# Reshaping a minibinder for a sulfur carrier protein

The target is a molybdopterin synthase sulfur carrier subunit from Chloroflexota: MVTVYIPAALRKFSGDREKVDLELAGGGSLRRVIDLLEKECPGIKEPLMFEGGIHPSIAVFINDVQAAAGIIEQVPEDATVRLLPAMGGGALQGSAPRRSPREAPAT

The starting design is an 86-residue minibinder: MTLTFKVTIKAKNPKDKALTALVVYDENGKPLGHVLDKITLKKDGDSEFLFPVNVPDDEKVVKALVFQEPEDYDDPVYVSDIEPIN

Modelled complex:
């Protein structure tokens, strides 16, 4: 059983469950896990996905290691999957003196 | 190589401990490295953390994001600064 921890903002899709258990016989892709999660929690896949991949506002951790390959990342059948929403950040500025930068608008 | 980031987080009524990740990225949005840790935030103030991140030697970090699990806040918690220090 793969255990997926559900962020608070998405618990409306899980019936307020903090976590869900999914059957992933023999392991599989993160894509498969998300498809199983959608079956268990209808509607939860859409906010997790953007343009065929994981939404950039979500970090996925599999057994405490970031799923850096995205939806093709392999998930053991007994894994713990965590979906962490972004809380801040952006383009980095070094400690060097600032030039008069034309920073891209956030929007 | 190891790059260390100073992350400043403002909170009013934080949870006791928060599972928090820093992820750093290249110019194409490819994740280059991460740190995952449970941190304790100060009530009504700034908390500063040093996150050492292993990054491939020939890669350039251009973006960093902070992620936290789970977020169920009545009061704001947000990142006010991320600064590389080495």

The site combines a patch of target strands, including F61, R82 and L84, with a glycine-rich loop running from A86 through L92. The binder's second and third strands cover the target's F61 and nearby Q66, while its fifth strand, residues 62 to 69, makes backbone hydrogen bonds along the target from P85 to L92.

All structures here, and all verdicts on whether binding rises, falls or holds, are computed rather than measured. Each step makes swaps in the working design, the best so far, and is compared with it.

## 1. F67Y, E71Y, D72L

Predicted affinity is far lower. F67, on the binder's fifth strand, normally nestles among target residues S57 to A59 and L84 to A86, while loop residues E71 and D72 make little or no contact. The variant cannot be placed reliably. Tyrosine's hydroxyl may suit that snug site poorly, though the loop swaps could also matter.

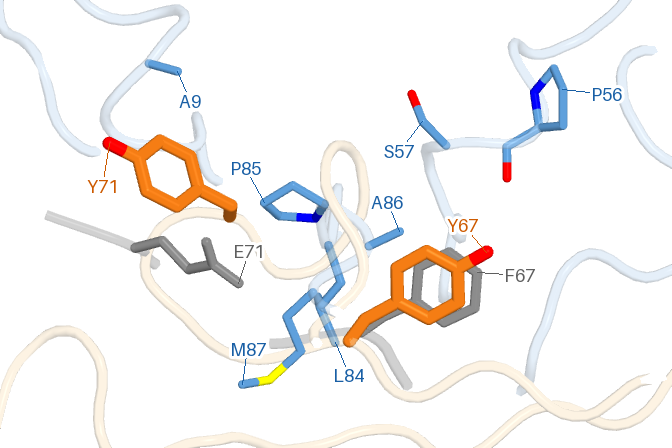
F67Y and E71Y laid onto the earlier pose near target S57, L84 and P85, with old side chains gray, new ones orange and target residues blue. Only one of the repeated predictions is pictured each time, with dashes for its possible hydrogen bonds; some don't hold up in repeat predictions, and the text doesn't count them.

## 2. Y25Q, F67Y, E69F

This variant badly underperforms in silico, with no trustworthy docking position. Binder Y25, on the second strand, only grazes target Q66, but fifth-strand E69 forms a salt bridge with target R82 that phenylalanine cannot make. F67Y is common to both losses, which raises suspicion without isolating it.

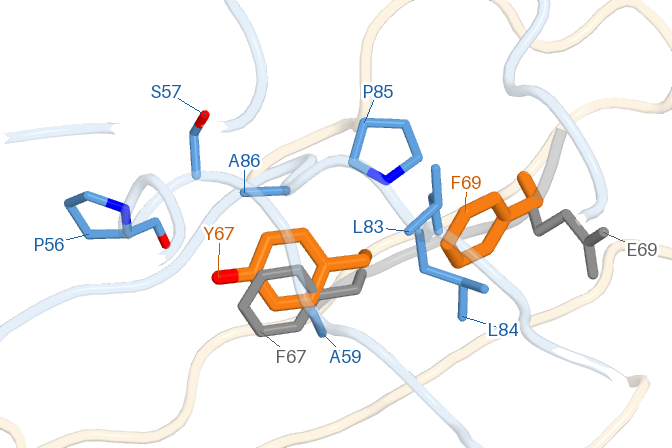
F67Y and E69F laid onto the earlier pose near target S57, A59 and L84.

## 3. V23T, L65M, E71T

Predicted affinity holds about level. On the binder's second strand, T23 keeps valine's contact with target Q66 and adds a hydrogen bond. On the fifth, M65 reaches target G88 as well as G89, while loop residue T71 loses a faint touch on target A8. The added contacts bring no net benefit, and the starting design stays.

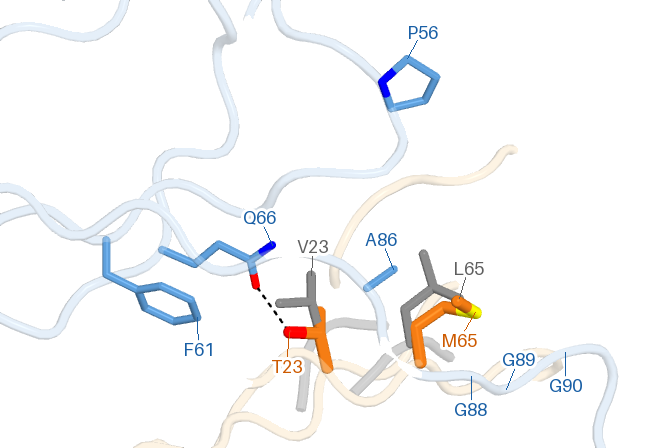
L65M and V23T near target Q66, G88 and G89.

## 4. K63N, F67I, E71Y

The result is a large predicted loss. The binder's fifth-strand K63 originally rests against target G90, but the variant has no dependable pose to compare. Isoleucine keeps position 67 hydrophobic, so if that swap is responsible, the site probably needs phenylalanine's flat shape and reach too.

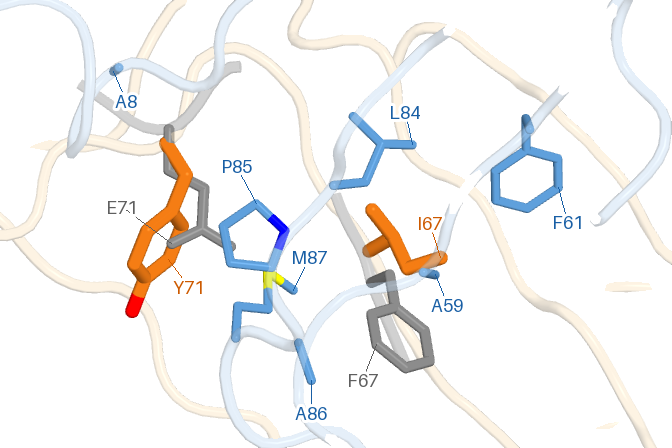
F67I and E71Y near target A59, L84 and P85.

## 5. V23I, Q68M, S80E

This variant is expected to be a stronger binder and becomes the working design. Binder I23, slightly longer than valine, reaches target F61 while still touching Q66. Fifth-strand M68 retains glutamine's backbone hydrogen bond to target P85 and its contact with M87, now pairing methionine with methionine. Position 80, on the sixth strand, has no lasting contact either way. Better hydrophobic packing plausibly explains the gain.

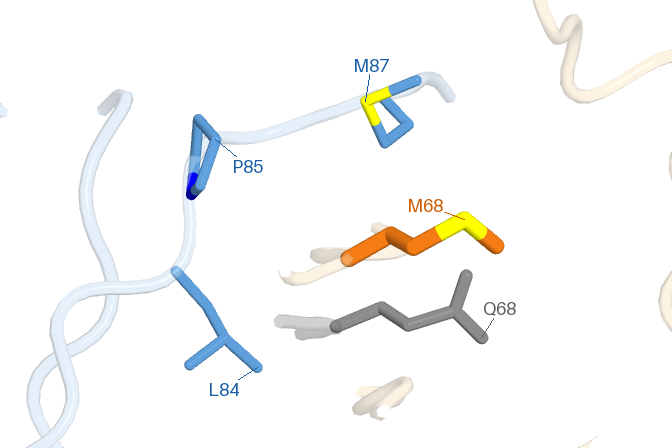
Q68M beside target L84, P85 and M87.

## 6. L36R, K63R, M68L

Predicted affinity drops sharply, and the model cannot settle on a complex. The binder's third-strand L36 had been lying against target F61 and D64, K63 against G90 and A91, and M68 against M87. Arginine at 36 could bring unwelcome bulk and charge to the aromatic patch, but any of these swaps might contribute.

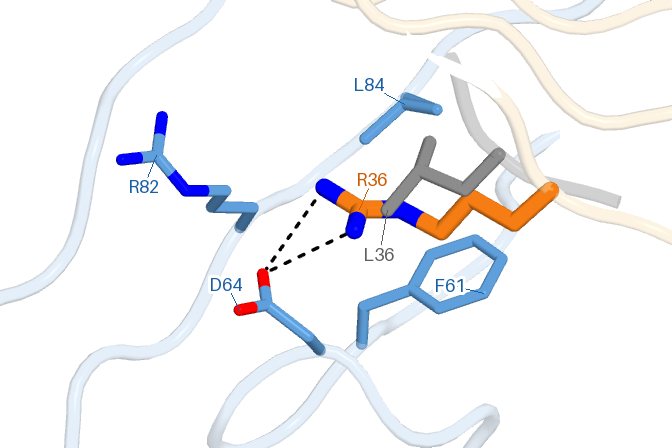
L36R near target F61, D64 and R82.

## 7. L65K, E69D, E71R

In silico, this is roughly a tie. Binder K65 trades contact with target G89 for a hydrogen bond to the P56 backbone. D69 leaves target R82 and L84, instead touching P7, hydrogen bonding to the A8 backbone and forming a salt bridge with R11. Previously unengaged, binder position 71 now pairs with target E18 but sits near the like-charged R82, and binder P70 loses target P85. These trades may cancel, and the swaps are not kept.

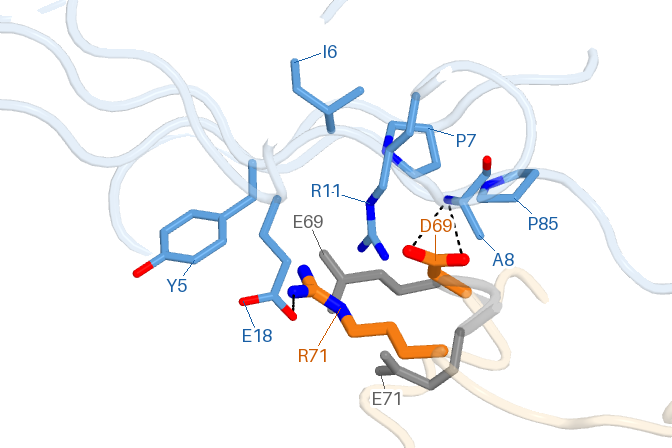
E69D and E71R near target P7, A8, R11 and E18.

## 8. P31S, H34A, P84N

The swaps deliver a predicted gain and are carried forward. In a binder loop, S31 exchanges proline's contact with target A68 for a hydrogen bond to Q66. Third-strand A34 still touches target F61 and Q66 despite being smaller, while sixth-strand N84 gives up a marginal contact with L92. The pose shifts, and binder E69 switches its salt bridge from target R82 to R11. The new hydrogen bond and reduced bulk may help the binder settle.

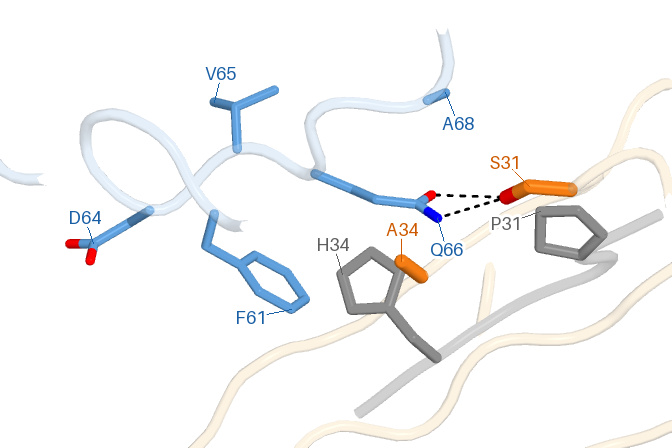
H34A and P31S near target F61, Q66 and A68.

## 9. L36F, L65A, E69P

This variant is expected to be a much weaker binder. Its F36 adds target L84 to leucine's contacts, but its L19 loses that same residue, and A65 only brushes the target's glycines. P69 touches L84 too, at the cost of the R11 salt bridge. Proline also lacks a backbone NH and may distort the end of the binder's strand.

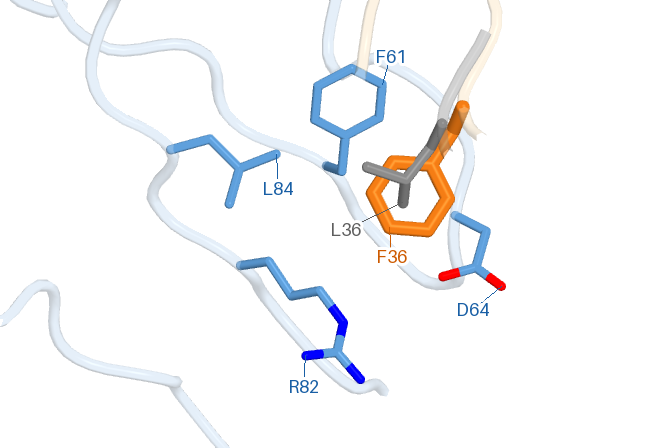
L36F near target F61, D64 and L84.

## 10. V66D, F67D, Y78T

Predicted affinity collapses, and no credible arrangement emerges. In the working design, V66 makes backbone hydrogen bonds to target M87 and G88, F67 fills its usual site, and sixth-strand Y78 touches target P101. Adjacent aspartates at the center of the interface would probably be costly to bury, since charged groups need water or compensating partners.

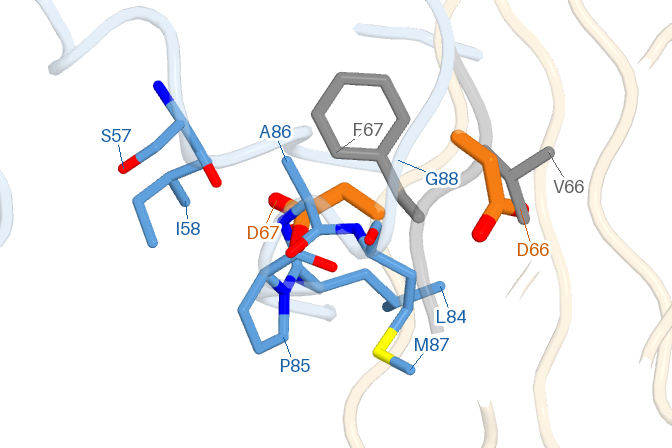
F67D and V66D laid onto the earlier pose near target I58, L84 and M87.

## 11. L36Y, A64R, E80P

A steep predicted loss follows. Binder Y36 gains contact with target L84 and a hydrogen bond to R82, while P80 drops a faint contact with R99. Fifth-strand R64 touches target Q93 but loses alanine's backbone bond to G90 and its contact with L92. As the pose shifts, binder F5, L19 and A34 lose target L92, L84 and F61 respectively, suggesting that the larger side chains disrupt the fit.

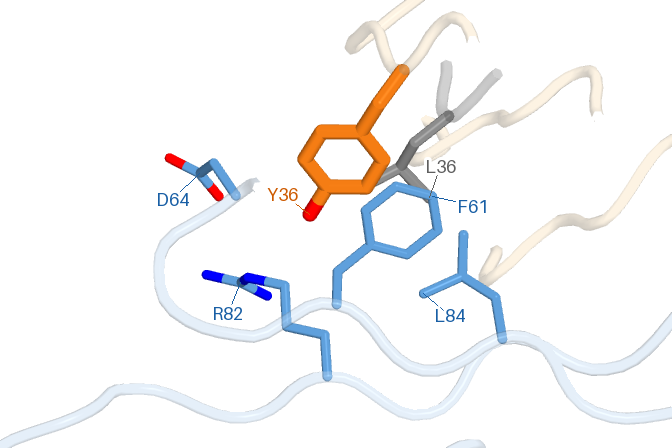
L36Y near target F61, R82 and L84.

## 12. I23H, M68V, E80D

The variant falls far short of the working design in silico, and its placement is uncertain. Histidine puts a polar ring where binder I23 meets target F61 and Q66, while valine shortens the side chain lying against target M87. Either seems likelier to matter than the swap at binder position 80, which merely skims target R99.

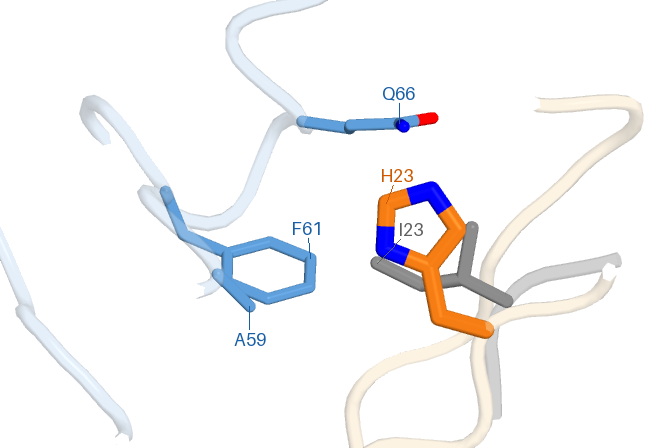
I23H near target A59, F61 and Q66.

## 13. S31G, V62K, A64I

Predicted affinity is much lower. Binder G31 cannot make serine's side-chain hydrogen bond to target Q66. On the fifth strand, K62 and I64 preserve their backbone bonds to target L92 and G90, but I64 loses alanine's contact with L92. Binder A34, K63 and L65 also shed contacts. As in step 11, enlarging position 64 accompanies a loss, hinting at limited room.

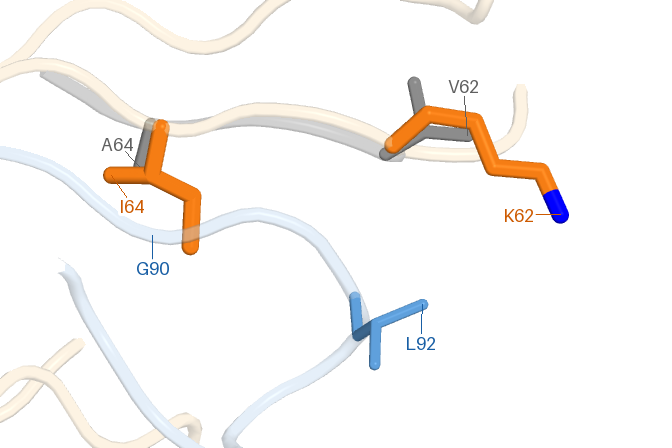
A64I and V62K beside target G90 and L92.

## 14. F5I, K63F, I82N

This combination underperforms in silico, and the pose moves. The binder's first-strand I5 still touches target L92, but F63 only skims the loop where lysine contacted G90. Sixth-strand N82 keeps L92, adds target G89 and hydrogen bonds to the G90 backbone. That bond may not repay the reduced hydrophobic cover around L92.

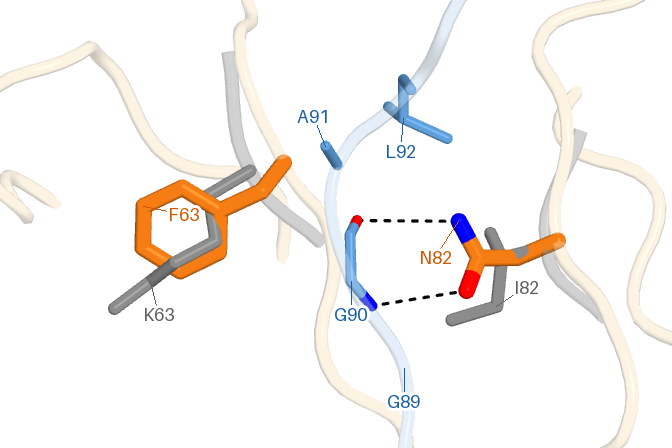
I82N and K63F near target G89 to L92, with the old binder laid onto the new pose.

## 15. I23T, V66A, V79E

The outcome is a predicted loss. Binder T23 leaves target F61 and only grazes Q66. A66 touches target M87 and keeps its backbone bond there, but loses the one to G88, while sixth-strand E79 abandons valine's contacts with both. In the shifted pose, binder L36 and E80 gain contacts, but F5 and V62 release target L92. Threonine at 23 was tolerated in step 3, so weaker packing around M87 may be the bigger problem.

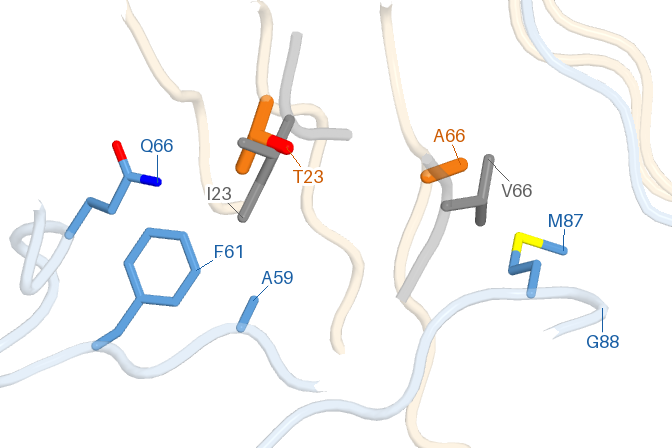
V66A and I23T near target F61, Q66 and M87.

## 16. V35A, L65Q, D81S

Predicted affinity is higher, and this becomes the working design. Binder Q65 replaces leucine's contact with target G89 by touching A86 and hydrogen bonding to the M87 backbone, a natural role for an amide beside an exposed loop. Third-strand position 35 stays out of contact, while sixth-strand position 81 trades a light touch on target P97 for similar ones on G90 and Q93.

The pose shifts too. Binder V62 and A64 lose their backbone bonds to the target loop and K63 loses G90, but V79 gains a backbone bond to target G88, V66 meets M87 and E71 meets P85. This rearrangement may matter as much as the glutamine.

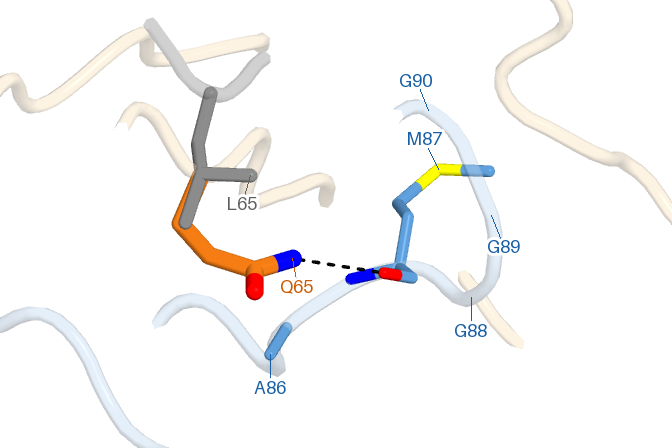
L65Q beside target A86, M87 and G88.

## 17. Y73P, P76K, E83R

Predicted affinity is essentially unchanged, so these swaps are left behind. Binder loop positions 73 and 76 have no consistent target contact before or after. Sixth-strand R83 brushes target Q93, as glutamate did, and also G94. Binder V77 loses target M87 without evident cost.

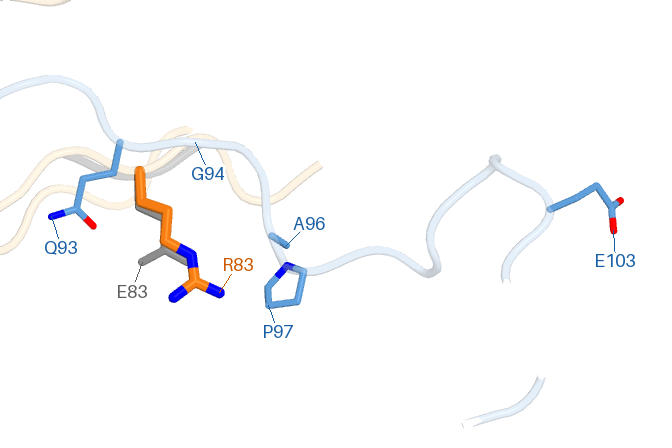
E83R near target Q93 and G94.

## What this target wants

The best design comes from step 16 and carries V23I, P31S, H34A, V35A, L65Q, Q68M, S80E, D81S and P84N. It far outperforms the starting design in silico, with a confidently modelled interface.

Its sequence is: MTLTFKVTIKAKNPKDKALTALIVYDENGKSLGAALDKITLKKDGDSEFLFPVNVPDDEKVVKAQVFMEPEDYDDPVYVESIENIN

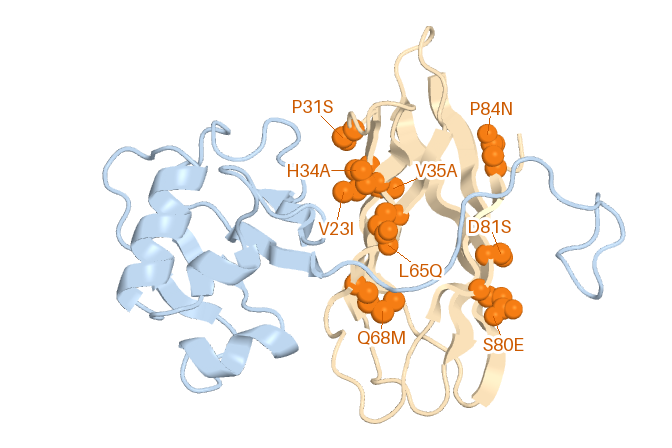
The final complex, with the target pale blue, the binder pale orange and side chains that differ from the start as orange spheres.

Because swaps came in groups, these preferences are inferences. The predictions favor keeping the binder's F67 between target S57 to A59 and L84 to A86, since every variant that replaces it loses a reliable pose. Around it, they favor backbone pairing through binder positions 66, 68, 79 and 82, with hydrophobic V66, M68 and V79 against target M87. Binder F5, a small A64 and I82 cover target L92.

Near target F61 and Q66, the predictions favor modest aliphatic side chains at binder positions 21, 23, 34 and 36. Polar groups fit where they find partners: binder S31 with target Q66, Q65 with the M87 backbone, and an acid at 69 with R11.

The predictions disfavor designs with aromatic or charged residues at binder position 36, bulk at 64, acids at 66, 67 or 79, or no acid at 69. In these models, an extra contact is seldom worth loosening the existing fit around the target's F61 and its glycine-rich loop.